User: The target is a GNAT acetyltransferase domain-containing protein from Prosthecobacter: MAEIYRLCIEGADWMPTKAQAAADFHRDSAGERQFVVEIEKEVLGFISVWEPDAFIHLLFVHPRYQGVGVGTLLLEGLIQHVSPPWRLKCVCANRRAREFYQKRGWRWLEQGLSEGDPYDLLEFGCAG
The starting design is a 72-residue minibinder: SYEDALKYEGKELGPFRDSDGNVLAPIFRVEEDKYRIIVYDASKYSDRFFRRLYLVFSRVLGISNIEIEKRN
Where does it sit?

Model: The site combines a target strand running from Gln34 to Ile39 with a helical face from Val70 to His81, plus neighbours such as Leu44, Tyr65 and Val68. The binder's first strand pairs with that target strand, and its second helix lies alongside. All structures and outcomes here are computed, with no experimental check. Each trial changes the reference, the best design so far.

User: Is F16S with V56L likely to hurt the interaction?

Model: Yes, it is predicted to hurt. The binder's Phe16 rests on target Phe35, Val37 and Gly77, and its Val56 on target Gly69, Val70 and Leu73. The variant has no reliable pose. Serine may leave a hollow or leucine may crowd the helix, but this trial cannot separate the two.

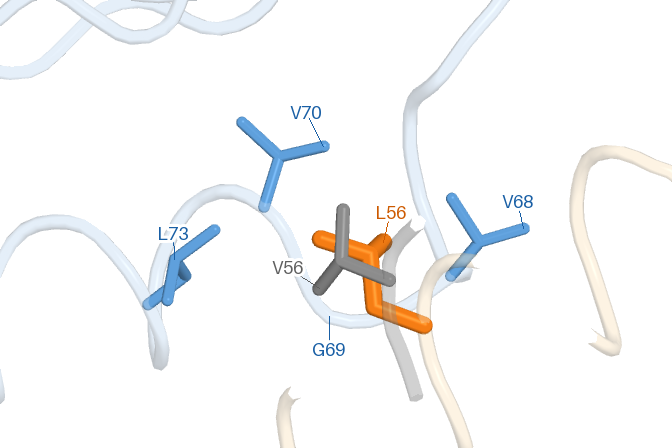
V56L beside target Val68, Gly69, Val70 and Leu73, with old side chains gray, new ones orange and target residues blue throughout the close-ups. Here and below, any dashes link polar atoms that lie close in one sampled model; the text counts only contacts that most of the models share.

User: Would I regret ordering K11R with L61D?

Model: Probably; predicted binding gets worse. The binder's Lys11 has no lasting target contact, while its Leu61 lies against target Ile39. The variant's placement is uncertain. A charge beside that isoleucine is the likelier problem, though neither change is tried alone.

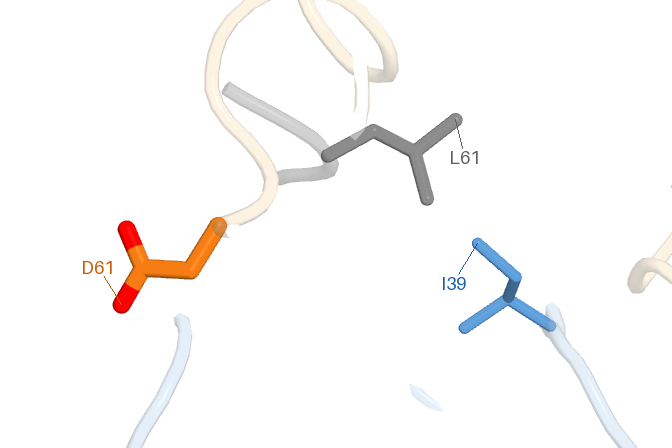
L61D near target Ile39, with the variant overlaid on the reference pose.

User: Before I put F57Q on the order sheet, does it hurt binding?

Model: Yes, modelled binding suffers. Phe57, on the binder's second helix, covers target Val37, Ile39 and Leu44. With glutamine, no dependable pose emerges, presumably because a polar amide is a poor cover for three greasy side chains.

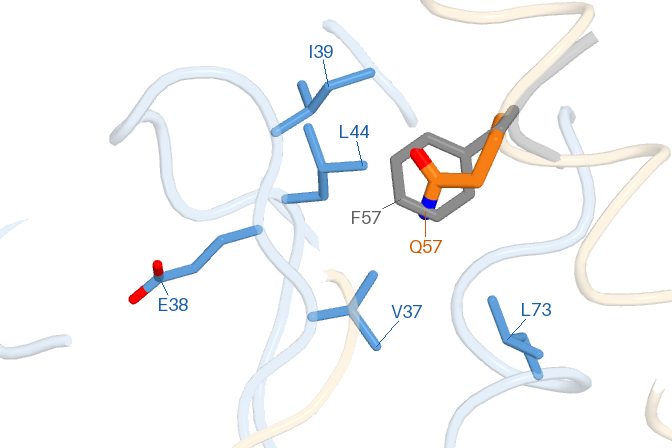
F57Q with target Val37, Glu38, Ile39, Leu44 and Leu73.

User: What's the effect of F16E?

Model: Negative, by prediction, and the complex is left unresolved. The binder's ring at position 16 reaches from target Phe35 and Val37 across to Gly77, linking strand and helix. Glutamate probably loses that packing while putting a charge in nonpolar surroundings.

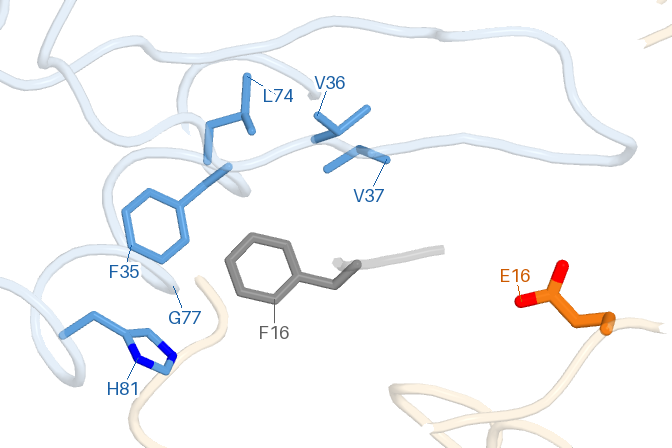
F16E overlaid on the reference pose, among target Phe35, Val37, Leu74, Gly77 and His81.

User: Is F16V with S19N harmful or helpful?

Model: Harmful, the predictions suggest, with no trustworthy pose. The binder's Ser19, just past its first strand, touches target Gln34 and hydrogen-bonds to its backbone. Valine keeps position 16 hydrophobic but may be too short to span the gap. Asparagine could also contribute.

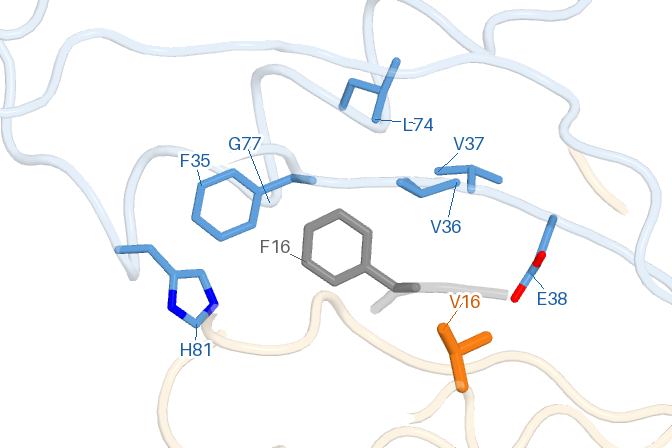
F16V overlaid on the reference pose, near target Phe35, Val37, Leu74 and Gly77.

User: Is F49E likely to weaken the interaction?

Model: Yes, the predicted loss is large. The binder's Phe49 lies on target Leu73, Glu76 and Gly77, where glycine leaves room for a ring. The variant finds no convincing placement. Glutamate plausibly both removes that cover and repels the target's Glu76.

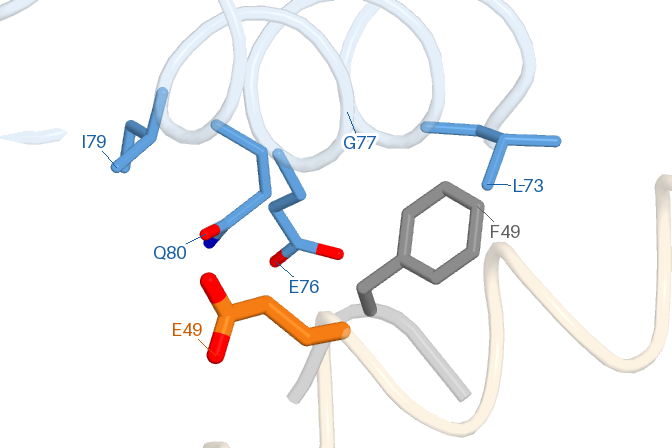
F49E overlaid on the reference pose, by target Leu73, Glu76, Gly77 and Gln80.

User: Is L53A with V56D an order I'd regret?

Model: Probably; expected binding is far worse. The binder's Leu53 and Val56, a helical turn apart, both touch target Leu73. Shrinking one and charging the other could spoil this shared patch, though the variant's pose is too uncertain to show how.

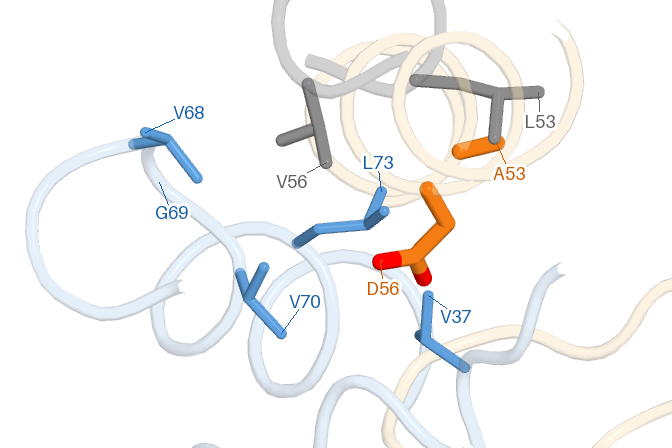
L53A and V56D overlaid on the reference pose, near target Val37, Gly69, Val70 and Leu73.

User: Before L53H goes on the sheet, does it hurt?

Model: Yes, predicted binding suffers badly, and no firm pose remains. The binder's Leu53 contacts only target Leu73, so a short contact list need not mean a dispensable residue. Histidine's flat, polar ring probably fits poorly where two leucines meet.

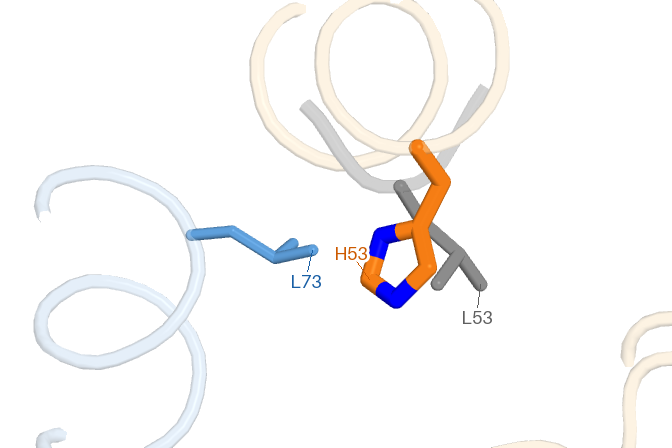
L53H next to target Leu73.

User: What do L53R and F57L do together?

Model: Negative, as computed, without a credible pose. The binder gains a charge where it meets target Leu73 and loses its ring over target Val37, Ile39 and Leu44. Either could matter, so leucine at 57 cannot be judged separately.

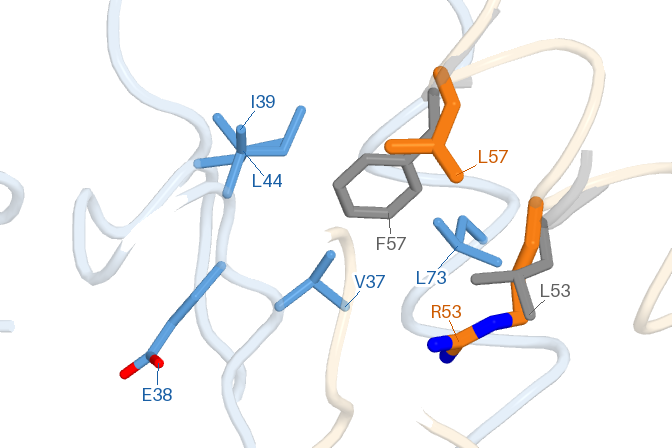
L53R and F57L with target Val37, Ile39, Leu44 and Leu73.

User: Is V56A harmful or helpful?

Model: Harmful, going by the prediction, which cannot settle on a pose. Alanine probably underfills the space the binder's valine occupies against target Gly69, Val70 and Leu73. Since the variants carrying leucine or aspartate also fall behind, size and nonpolar character may both matter.

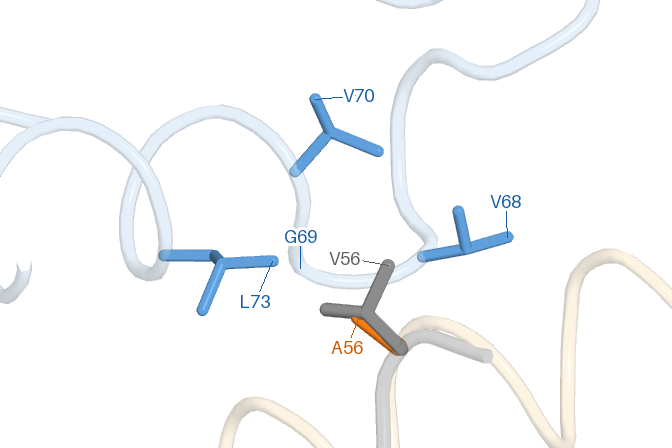
V56A against target Val68, Gly69, Val70 and Leu73.

User: Are L24Y and Y45I together likely to hurt?

Model: Yes, the expected drop is large. Leu24, on the binder's second strand, touches target His81. Tyr45, in a binder loop, leans on target Gln80 and hydrogen-bonds to His81. Isoleucine cannot make that side-chain bond, and tyrosine at 24 may crowd the spot, but the uncertain pose leaves both explanations open.

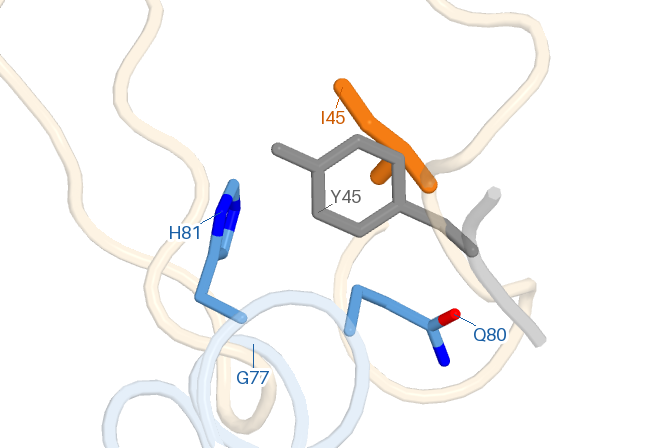
Y45I overlaid on the reference pose, near target Gly77, Gln80 and His81.

User: Would I regret F49Q?

Model: Probably; modelled binding worsens, again without a reliable pose. The loss is smaller than with glutamate. That suggests the binder needs its ring against target Leu73 and Gly77, and that a negative charge beside target Glu76 adds a further penalty.

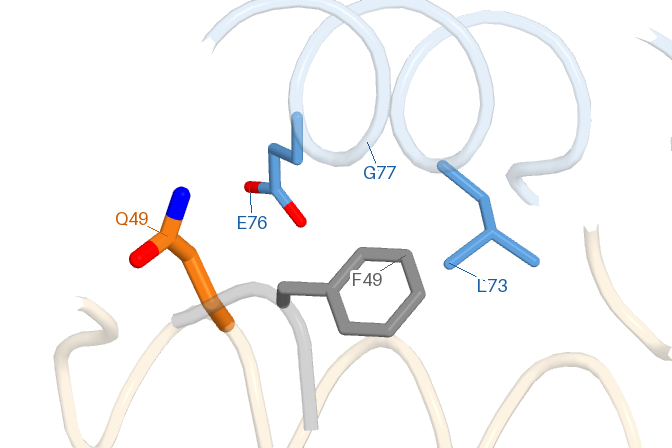
F49Q facing target Leu73, Glu76 and Gly77.

User: Before I list R52Q for ordering, does it hurt binding?

Model: No, it is actually predicted to help. The binder's Arg52 touches target Thr72, Leu73 and Glu76, forming a salt bridge with the glutamate. Gln52 keeps the Thr72 and Leu73 contacts, while the binder's Arg48 takes over the bridge. Perhaps the two arginines compete for one partner, and one suffices. R52Q enters the reference.

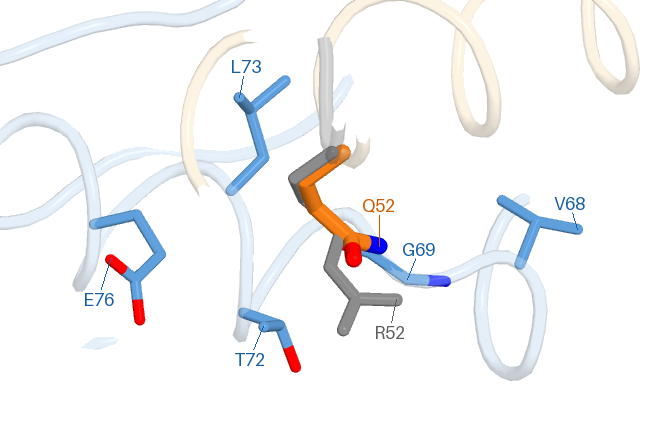
R52Q with target Gly69, Thr72, Leu73 and Glu76.

User: What's the effect of P15V?

Model: Positive, as modelled. The binder's Pro15 makes a backbone hydrogen bond with target Glu38; valine keeps it and also nestles against that residue. The binder's Leu13 gives up its contact with target Ile39 but gains a backbone bond to Glu40. Valine suits strands better than proline does, which may explain the longer pairing. P15V is carried forward with R52Q.

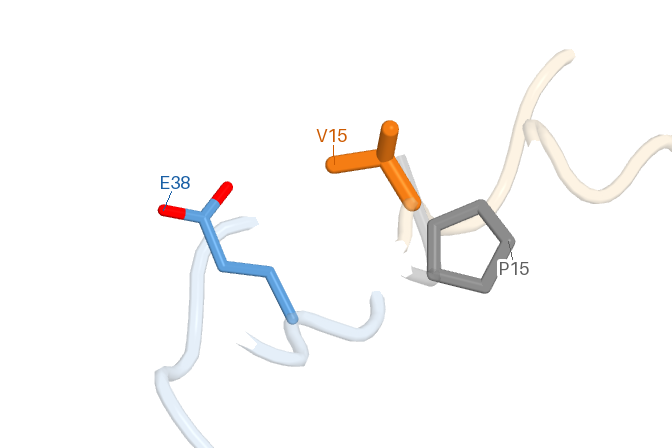
P15V beside target Glu38.

User: Is D18P harmful or helpful?

Model: Harmful, according to the prediction. Proline keeps the binder's contact with target Phe35 but loses Asp18's salt bridge to target Arg33. The binder's Leu24 also leaves target Phe35 and His81, and its Lys44 leaves Gln80, despite added packing by binder Phe16 and Phe57. Proline may distort the strand's end, so the bridge need not be the cause.

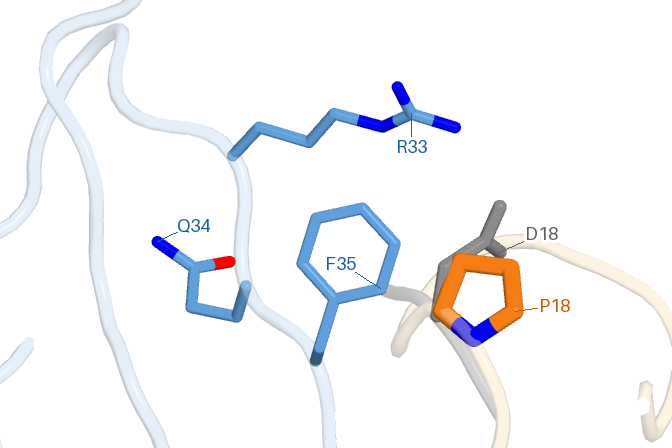
D18P near target Arg33, Gln34 and Phe35.

User: Is L13D with F16D likely to damage the interaction?

Model: Yes, predicted binding is far worse, and the binder shifts position. Its Leu13 had paired with target Glu40 and its Phe16 had covered Phe35, Val37 and Gly77; neither aspartate holds a steady contact. Backbone bonds from binder Val15 and Arg17 to target Glu38 and Val36 vanish too. Two acids beside an acidic strand and a hydrophobic patch probably undo the pairing.

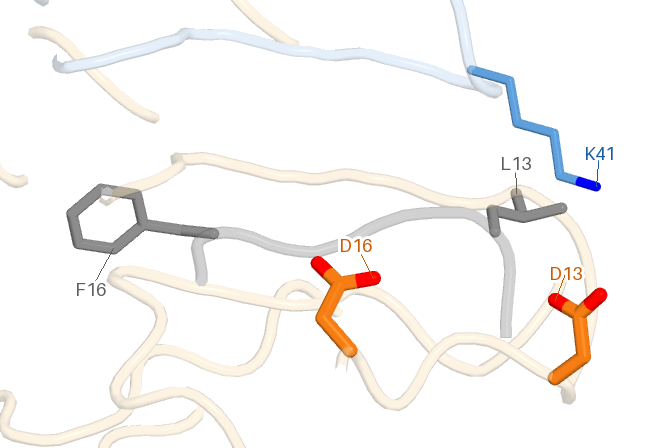
L13D and F16D near target Lys41, with the previous binder overlaid on the new pose.

User: Would I regret ordering P26A with I63V?

Model: No, computed binding improves. Neither binder position, 26 in the second strand or 63 in a loop, steadily touches the target before or after. Elsewhere, binder Phe16, Tyr45 and Leu61 gain packing on target Leu74, His81 and Glu40 respectively. Losses include binder Asp18's bridge to Arg33, one of Ser19's bonds to Gln34 and Leu13's packing on Glu40. The contacts don't explain the gain; the binder's own fold may settle differently. Both changes join the reference.

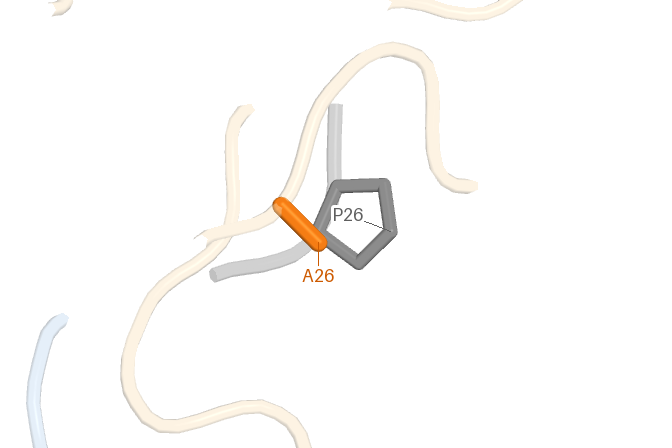
P26A, with no target residue near enough to draw.

User: Before S19A with F57Y goes on the sheet, does it hurt?

Model: No, it is predicted to be essentially neutral. The binder's Ala19 keeps serine's backbone bond and contact with target Gln34. Its Tyr57 stays on target Ile39 and adds a hydrogen bond to Glu38's backbone, while binder Phe16 reaches target Leu73. However, binder Val60 and Leu61 lose their contacts with target Ile39 and Glu40 respectively, perhaps offsetting those gains. The reference stands.

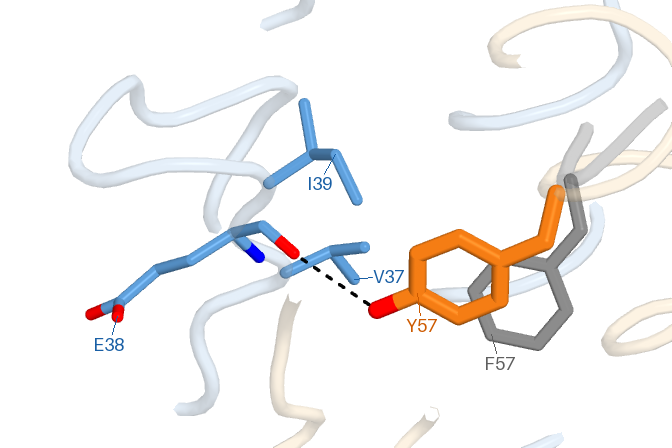
F57Y alongside target Val37, Glu38 and Ile39.

User: What's the effect of L13S with R17H?

Model: Neutral, by prediction. Both binder positions keep their backbone bonds, to target Glu40 and Val36, and His17 replaces arginine's salt bridge to target Glu38 with a hydrogen bond. Binder Asp18 regains its bridge and Phe16 packs more widely, while Tyr45 loses packing on target His81. The backbone seems to do much of the work at 13 and 17. Neither change is kept.

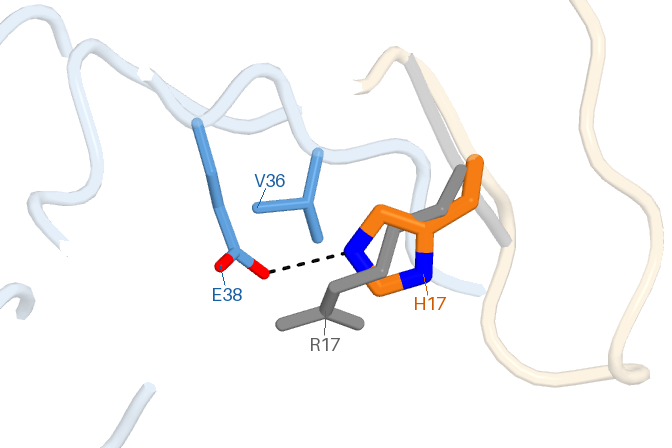
R17H with target Val36 and Glu38.

User: Which design comes out best?

Model: The one carrying P15V, P26A, R52Q and I63V, predicted to be far better than the start, with a confidently modelled interface: SYEDALKYEGKELGVFRDSDGNVLAAIFRVEEDKYRIIVYDASKYSDRFFRQLYLVFSRVLGVSNIEIEKRN

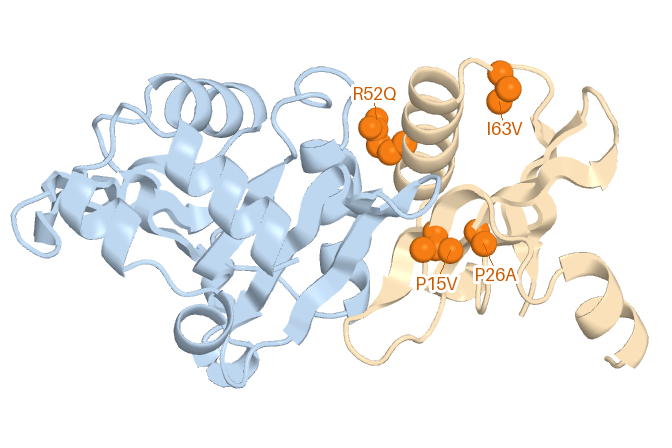
The final complex, with the target pale blue, the binder pale orange and the side chains that differ from the start as orange spheres.

User: What does this target want from a binder?

Model: The predictions favor a strand paired with the target's backbone at Gln34, Val36, Glu38 and Glu40, through binder positions 19, 17, 15 and 13. Valine beats proline at 15, while some side-chain variation seems tolerated at 13, 17 and 19.

Beside that strand, they favor a close hydrophobic fit: binder Phe16 over target Phe35, Val37, Leu74 and Gly77; binder Phe49, Leu53 and Val56 around target Leu73; and an aromatic ring at binder position 57 against target Ile39. At the rim, the best design has Tyr45 bonding to target His81, Arg48 bridging to target Glu76 and a neutral glutamine at 52. Keeping Tyr45 and Leu61 is prudent, though both are only changed alongside other positions.

The predictions argue against polar or charged replacements at binder positions 16, 49, 53 and 57, especially an acid near target Glu76, and against shrinking Val56 or putting proline at 18.